The target was ferrous iron transport protein A from Eubacteriales.

Target sequence: MPCGYVFCPVIYINEKEKDFMCLETFDLSHLPIGCRGTIVAINASGMEKNRFIDLGLAPSQSIKSLFRSPAKNPTAYEVMGAVFALRSEDAEKIIVRSESQS

Starting minibinder: QRFDIDFPDGFSDDDKKFVIRMAKYLAKRMPPNGKAEIYFFKDMGMVAVYPAGKGFSLEKLKNYEIVEKGNFRIYYLQ

Co-folded model of the target and the binder:
Amino acid sequence: MPCGYVFCPVIYINEKEKDFMCLETFDLSHLPIGCRGTIVAINASGMEKNRFIDLGLAPSQSIKSLFRSPAKNPTAYEVMGAVFALRSEDAEKIIVRSESQS
Amino acid sequence: QRFDIDFPDGFSDDDKKFVIRMAKYLAKRMPPNGKAEIYFFKDMGMVAVYPAGKGFSLEKLKNYEIVEKGNFRIYYLQ
């Protein structure tokens, strides 16, 4: 099922071109299935942060939530053509902003 | 297509099905007969699947094993 609308308070950047910036960030585990977000920060330190970045889970990248295990097992995400199974404890370290639907 | 993957110890049947679903998702977006790389990261408890040649640099990896099966190259990382 395609991503529905994600409510987010916005500011206008350029009204004529419908450029809006979502003001709200949240951790990746709250990105609904089928939705995209832009990674804004990695809430980890040292080598763990570098590891996420090296894998492609880096600020400015678009990430899509694909599907979740029926249990409290991992969620699958897509970034730059790769697919990652992340457990919630890791997804909670990746801070995202909802992407505009246009 | 067949997804013959040698999973690490400790993967439940549900975990295996989940990884296979990830691989099937990627395969639908690859050219026919395209190959993929699967990375099992023990220290992170994470699995990643990449199209061949777009994965993790081997020069950055430590203590890995490689198994080749069908259209997959599988890395077991600490």

All structures and binding effects described here were predicted by computer, and none was measured.

## Step 1: Y25F and R29N

Both substitutions lay in the binder's first helix. Tyr25 rested against target Leu66, Glu78 and Val83 and hydrogen-bonded to Glu78, which Arg29 only grazed. With this pair, the binder was predicted to bind much like the starting design, which remained the reference, meaning the best design so far. Phe25 kept Leu66 and Val83, while Asn29 made no lasting contact. The hydrogen bond therefore seemed dispensable here.

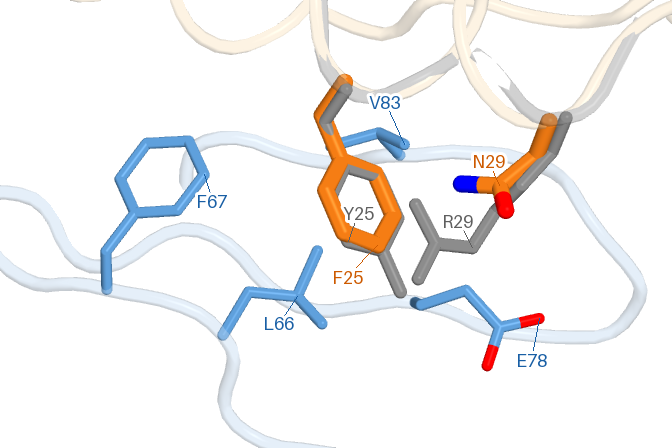
Y25F and R29N beside target Leu66, Phe67, Glu78 and Val83, with old side chains gray, new ones orange and target residues blue. Each close-up shows one of several predicted models, with close polar atoms joined by dashes; a bond that most other predictions lack is treated as absent in the text.

## Step 2: M22Y and M44Q

The binder's helical Met22 lay against target Phe67, Val83, Phe84 and Ala85, and its loop residue Met44 against Arg51 and Phe52. Swapping in both substitutions left a far weaker predicted binder, which was discarded. No reliable complex emerged. A rigid ring may have fitted poorly where flexible methionine had sat, though Gln44 could also have contributed.

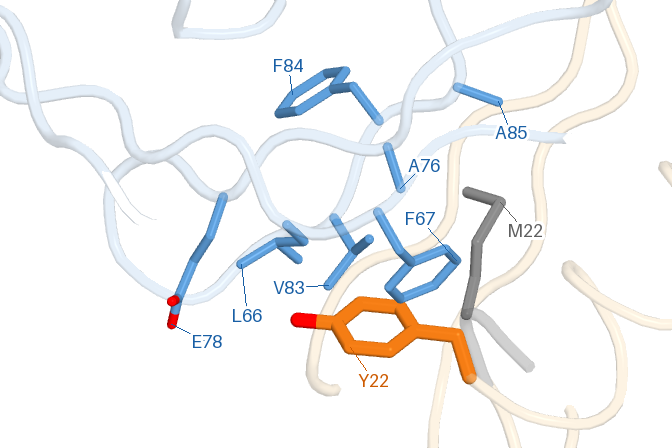
M22Y, overlaid on the reference pose, among target Phe67, Val83, Phe84 and Ala85.

## Step 3: Y25N and V49I

Y25N removed the binder's ring beside target Leu66, Glu78 and Val83. V49I enlarged a residue in its second strand whose backbone hydrogen-bonded to Val83. Computed binding was tighter, and this design became the reference. Ile49 kept the backbone bond, Asn25 only brushed the target, and binder Arg29 gained a hydrogen bond to the backbone of target Gly81. That bond or the extra bulk of isoleucine may have helped, but their effects were not separated.

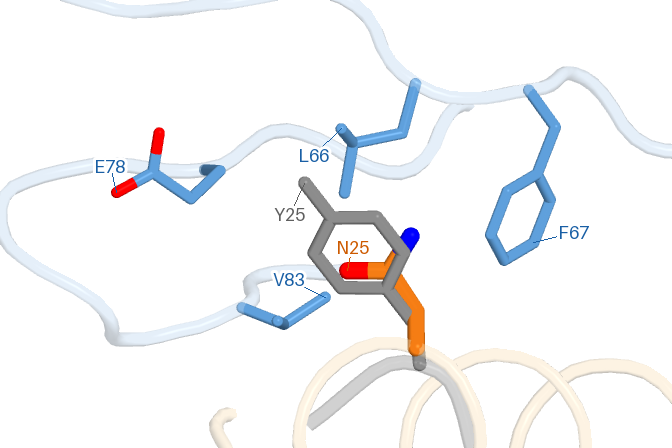
Y25N near target Leu66, Phe67, Glu78 and Val83.

## Step 4: F18Y, M44L and V47A

In the binder's helix, Phe18 nestled among target Phe67, Arg68, Ser69, Pro74, Thr75, Ala76 and Ala85. Binder Met44 now touched target Arg51 and Leu55, and binder Val47 paired its backbone with Ala85. The variant was predicted to bind far more loosely and was dropped. Its placement was uncertain. The added hydroxyl might have crowded the pocket, or alanine, a poorer strand former, might have loosened the pairing.

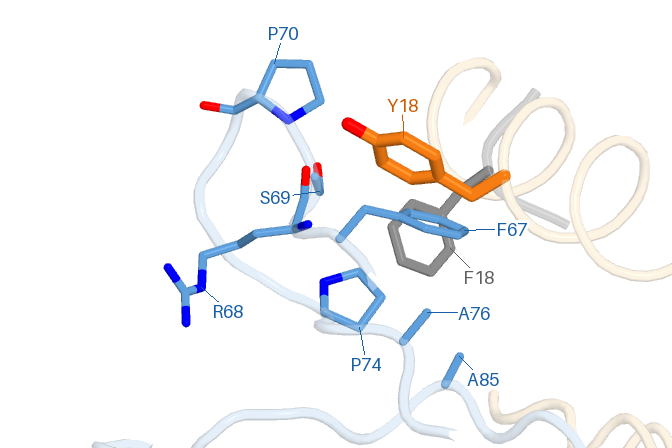
F18Y, overlaid on the reference pose, among target Phe67, Ser69, Pro74 and Ala85.

## Step 5: L26E, F41M and F56A

The binder's helical Leu26 touched target Val83. Phe41, in its first strand, and Phe56, in a loop, both met target Leu55, with Phe56 also reaching Asp54. These substitutions left a much weaker binder in the prediction and were not kept. Glu26 and Met41 retained their neighbours, but Ala56 lost contact. Binder Arg29 lost its bond to target Gly81, and binder Lys60 its salt bridge to Asp54, although binder Asp15 gained one to Arg87. Poorer hydrophobic cover of Leu55 and a carboxylate beside Val83 were plausible costs.

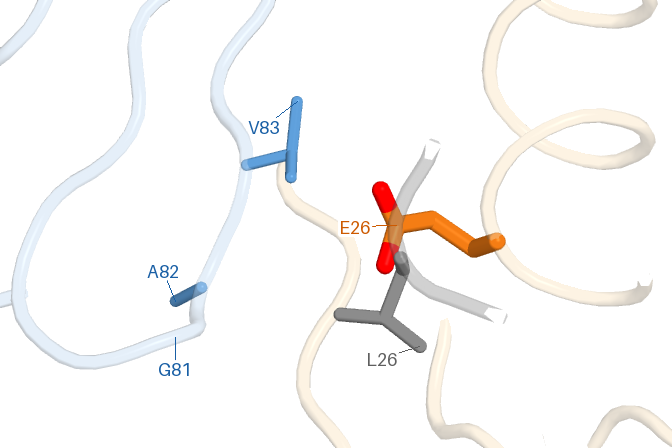
L26E beside target Gly81, Ala82 and Val83.

## Step 6: F18I, D43T and A48I

Binder Phe18 filled the pocket by target Phe67, the loop residue Asp43 formed a salt bridge with target Arg51, and the strand residue Ala48 faced target Phe84. Computed binding was far weaker, so the reference stood. No dependable pose was found. Losing the ring, losing the charge or crowding Phe84 could each have been responsible.

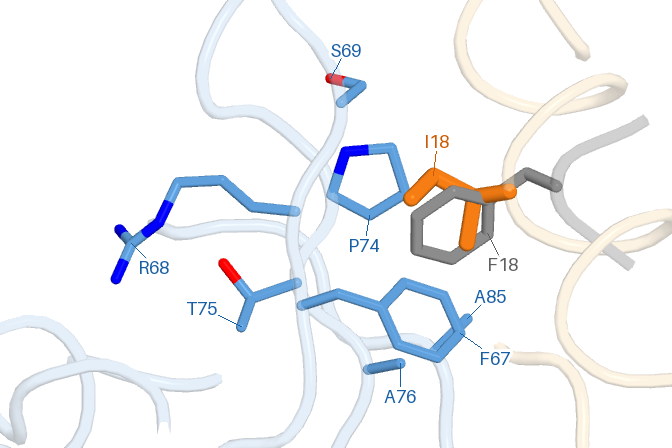
F18I among target Phe67, Ser69, Pro74 and Ala85.

## Step 7: R21Q, V47L and K60R

The binder's helical Arg21 leaned on target Phe67, Val47 paired with target Ala85, and the loop residue Lys60 formed a salt bridge with target Asp54. This variant was expected to bind much more loosely and was set aside. All those interactions survived, and the small losses, including binder Pro51 leaving target Gly81, hardly explained the drop. Leucine may have suited the strand less well than beta-branched valine.

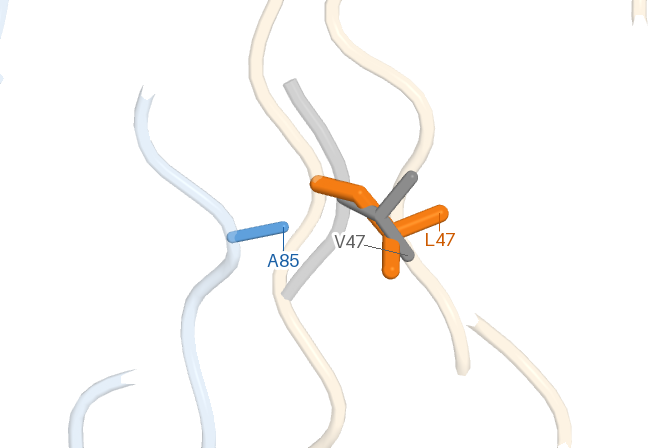
V47L opposite target Ala85.

## Step 8: M22F and R29N

Binder Met22 sat against target Phe67 and Val83 to Ala85, while Arg29 bonded to the backbone of target Gly81. Swapping in this pair gave a far weaker predicted binder, which went no further. The complex could not be placed reliably. R29N had been tolerated in step 1, which cast suspicion on the ring at 22, although Arg29 had since acquired its hydrogen bond.

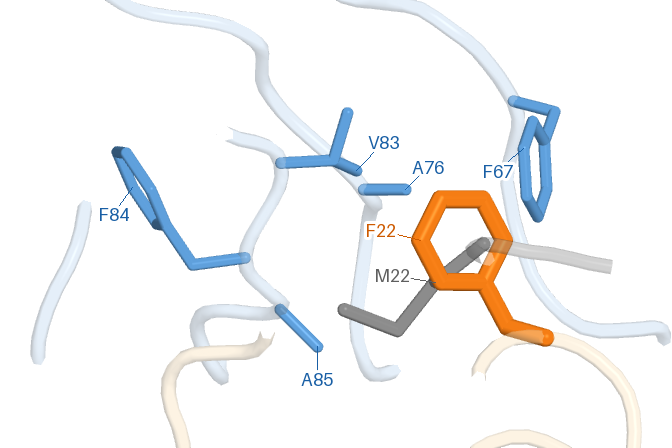
M22F among target Phe67, Ala76, Val83 and Ala85.

## Step 9: F18D and R29K

These substitutions replaced the binder's ring in the target's Phe67 pocket and its arginine bonded to target Gly81. Computed binding fell sharply, and neither was retained. There was no trustworthy pose to inspect, but burying aspartate in a largely nonpolar pocket would probably have been costly.

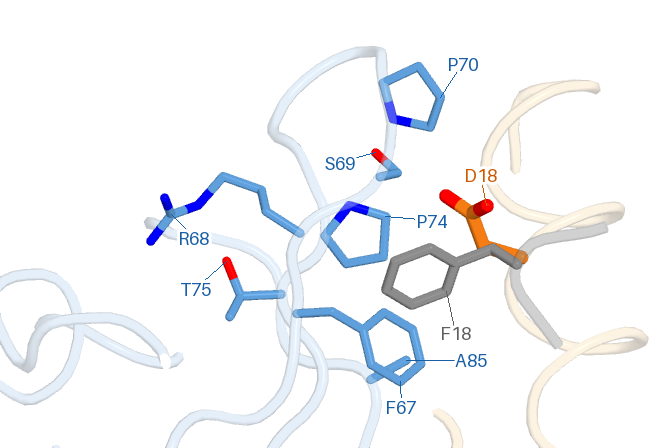
F18D among target Phe67, Ser69, Pro74 and Ala85.

## Step 10: R21A and L26V

Both shortened side chains on the binder's helix, where Arg21 touched target Phe67 and Leu26 touched target Val83. The variant was predicted to bind about as well as the reference, which stayed in place. Ala21 and Val26 kept the same partners, suggesting that neither contact required a long side chain.

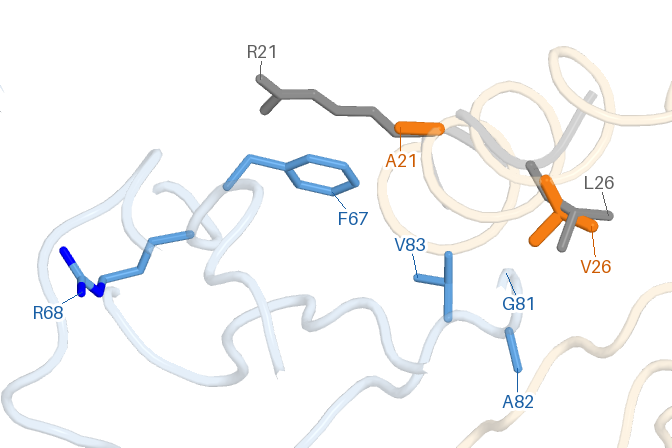
L26V and R21A near target Phe67 and Val83.

## Step 11: L26I, D43E and I49V

Binder Leu26 touched target Val83, Asp43 paired with target Arg51, and Ile49 made a backbone bond to Val83. The substitutions left a weaker predicted binder and were rejected. Both polar interactions persisted, and Ile26 additionally reached target Ala82, so the contacts offered no clear cause. The result was consistent with Ile49 having helped in step 3, without proving it.

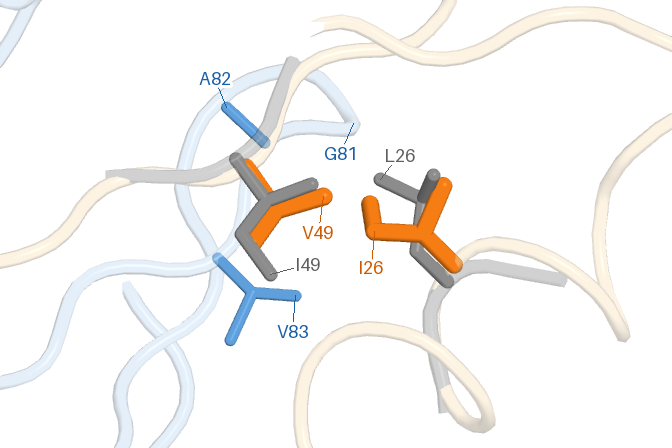
L26I and I49V beside target Gly81, Ala82 and Val83.

## Step 12: F18I, M44Y and F56Q

Binder Phe18 occupied the pocket by target Phe67, Met44 touched target Arg51 and Leu55, and Phe56 covered target Asp54 and Leu55. Computed binding was much weaker, leaving the reference unchanged. Ile18 reached only Phe67, Arg68 and Ser69. Tyr44 kept Arg51 and made a backbone hydrogen bond to target Arg87 but left Leu55, while Gln56 disengaged. Thinner packing in both regions probably outweighed the new contacts.

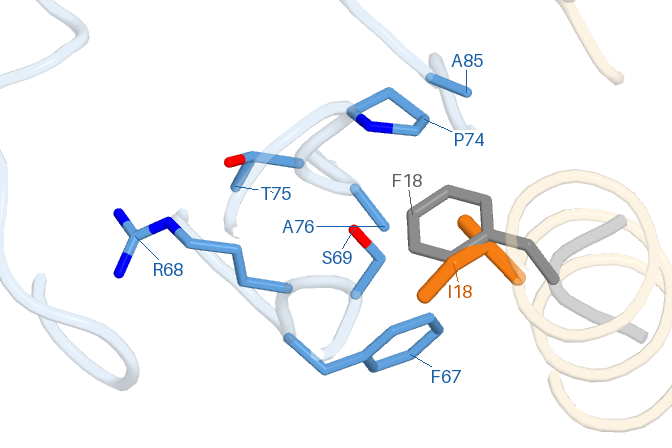
F18I with target Phe67, Arg68, Ser69 and Pro74.

## Step 13: R29I and A48Q

Binder Arg29 hydrogen-bonded to target Gly81, and the small Ala48 faced target Phe84. With these substitutions, the binder was predicted to hold the target far more loosely, and they were dropped. Ile29 touched Gly81 without the bond, while Gln48 reached target Leu55 as well as Phe84. Binder Phe56 and Lys60 lost packing against target Asp54, perhaps because the larger, polar glutamine disturbed this patch.

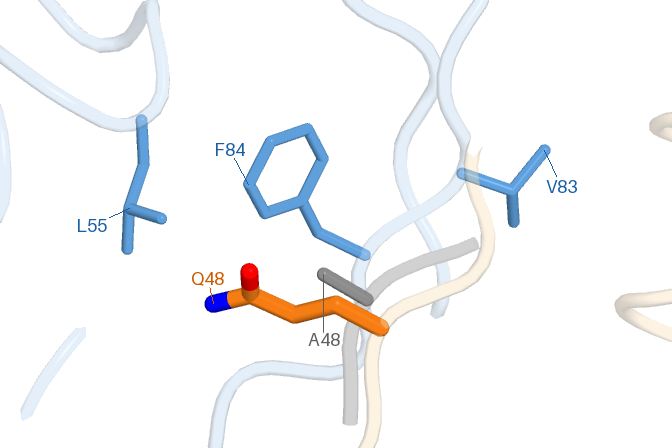
A48Q beside target Leu55, Val83 and Phe84.

## Step 14: N25Y, L26M and K69V

Binder Asn25 only skimmed target Leu66, Phe67 and Val83, Leu26 touched Val83, and Lys69, in the binder's third strand, had no steady partner. Swapping in these substitutions produced a stronger predicted binder, which became the reference. The restored Tyr25 lay against target Leu66, Phe67, Glu78 and Val83 and hydrogen-bonded to Glu78. Met26 made only glancing contacts, and Val69 no lasting ones. Binder Arg29 lost its Gly81 bond, and Phe56 and Lys60 drew away from target Asp54. The ring's packing may have outweighed these losses, or valine may have steadied its strand, but no substitution was tested alone.

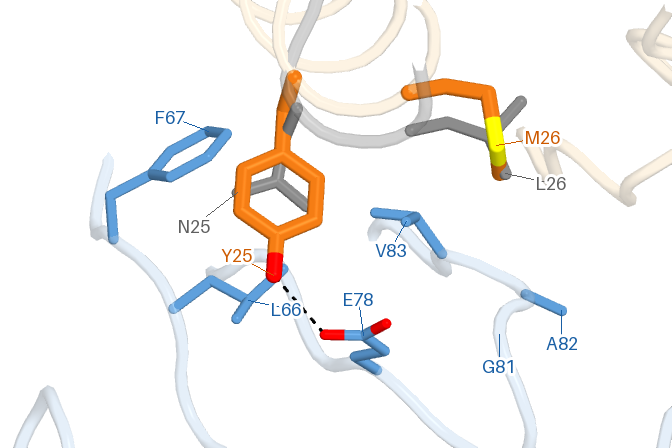
N25Y and L26M near target Leu66, Phe67, Glu78 and Val83.

## Step 15: R21F and D43S

Binder Arg21 rested on target Phe67, and Asp43 formed the salt bridge to target Arg51. Computed binding was weaker, and the pair was not adopted. Phe21 still met Phe67, but Ser43 scarcely reached Arg51, and binder Tyr25 lost packing against target Glu78. The missing charge pair was a likely cost, which a new salt bridge from binder Asp15 to target Arg87 apparently did not repay.

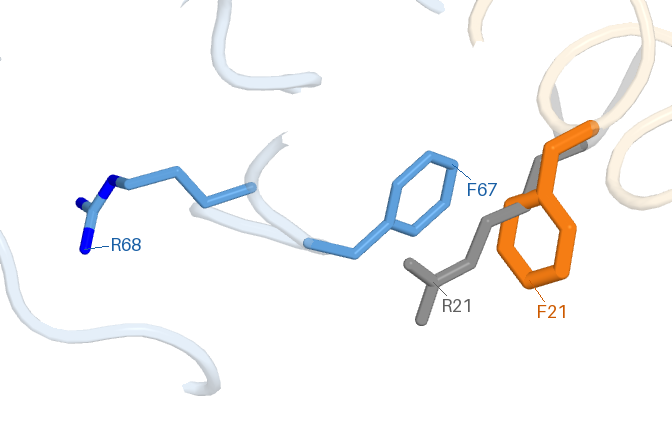
R21F beside target Phe67 and Arg68.

## Step 16: F18L and M26R

Binder Phe18 filled its pocket by target Phe67, while Met26 lightly touched target Gly81, Ala82 and Val83. The variant was predicted to bind about as tightly as the reference and did not replace it. Leu18 kept Phe67, Ser69 and Pro74, and Arg26 hydrogen-bonded to the Gly81 backbone. Binder Asp14 and Lys17 also reached target Pro70. These gains may have offset the smaller side chain at 18.

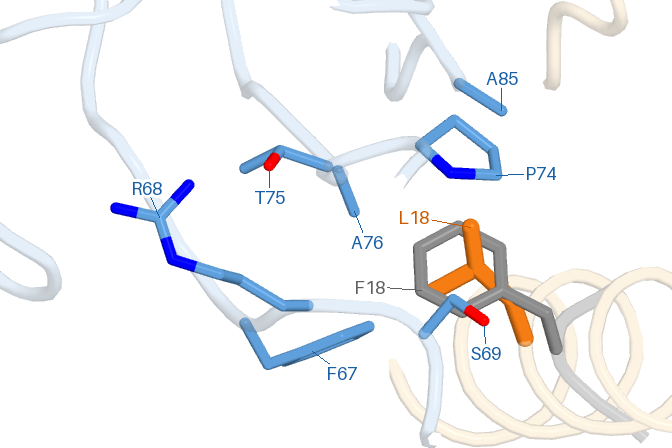
F18L among target Phe67, Ser69, Pro74 and Ala85.

## Step 17: F56M and K60Q

In the binder's loop, Phe56 touched target Leu55, while Lys60 no longer had a steady partner. The substitutions left a weaker predicted binder and were discarded. Neither new residue held on to the target, and binder Pro51 lost target Ala82. Since Lys60 had already disengaged, removal of the ring was the likelier cause.

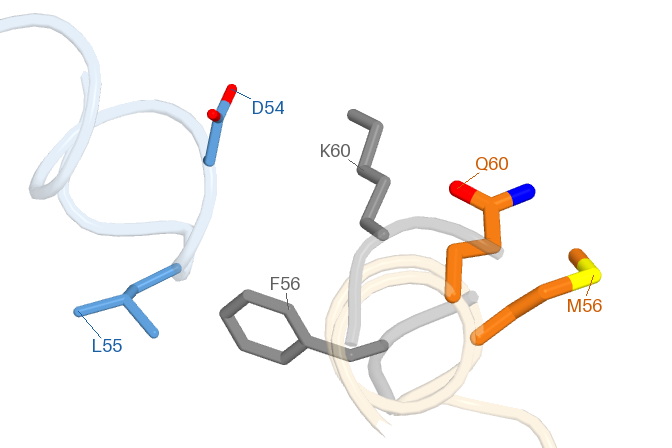
F56M and K60Q near target Asp54 and Leu55.

## Step 18: R21Y, V47F and P51S

Binder Arg21 touched target Phe67. In the binder's second strand, Val47 paired with target Ala85, and Pro51 rested on target Gly81 and Ala82. Computed binding was far weaker, and the reference held. No convincing complex was obtained. Bulk at 47 or the loss of proline's rigidity might have disrupted strand pairing, though Tyr21 could not be excluded.

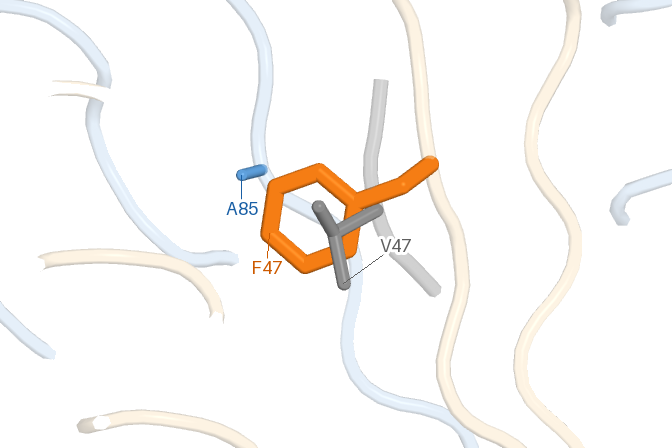
V47F opposite target Ala85.

## Step 19: M22H, F41W and P51A

Binder Met22 lay against target Phe67 and Val83 to Ala85, Phe41 against target Leu55, and Pro51 against target Gly81 and Ala82. This variant was predicted to bind far more loosely and was not kept. Its pose was unresolved, as with the earlier rings at 22, although the larger Trp41 or the missing proline could also have mattered.

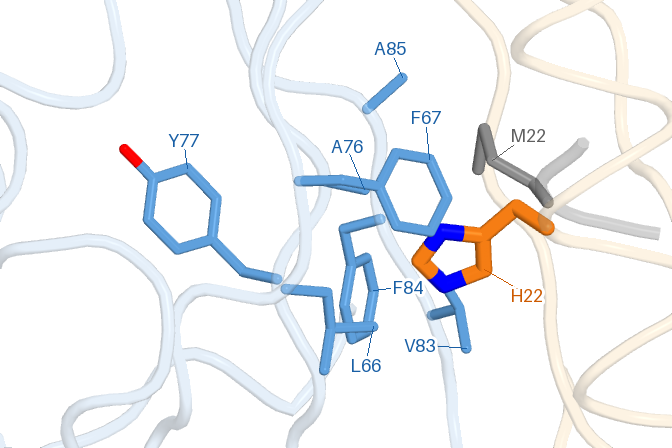
M22H, overlaid on the reference pose, among target Phe67, Val83, Phe84 and Ala85.

## The final design

The best design came from step 14. It differed from the start by L26M, V49I and K69V, was predicted to bind more tightly, and had a confidently modelled interface.

Final sequence: QRFDIDFPDGFSDDDKKFVIRMAKYMAKRMPPNGKAEIYFFKDMGMVAIYPAGKGFSLEKLKNYEIVEVGNFRIYYLQ

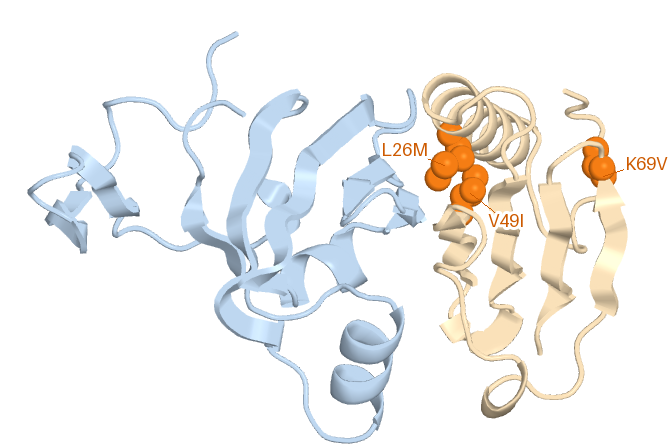
The final complex, with the target pale blue, the binder pale orange and side chains that differ from the start as orange spheres.

## What the target wanted

Because substitutions always came in groups, these preferences were inferred. The predictions favored a binder strand paired with the target's Val83 and Ala85, with beta-branched Val47 and Ile49 providing the backbone bonds. A small Ala48 faced target Phe84, Tyr50 lay on target Ala82 and Phe84 and bonded to the Leu55 backbone, and Pro51 met Gly81 and Ala82. Every variant that replaced Val47, Ala48 or Pro51 fared much worse.

On the binder's helix, the predictions favored phenylalanine at 18 in the pocket by target Phe67, with leucine tolerated alongside Arg26, and flexible methionine at 22. Tyr25 covered target Leu66 and Val83 in the best design, although its ring and hydrogen bond were not essential. Positions 21 and 26 were more permissive, accepting alanine at 21 and valine, methionine or arginine at 26.

Around target Leu55, the predictions favored hydrophobic cover from binder Phe41, Met44, Met46 and Phe56, with Asp43 nearby to pair with target Arg51. They argued against rings at 22, polar or beta-branched residues at 18, larger side chains at 48, and giving up either the charge at 43 or the ring at 56.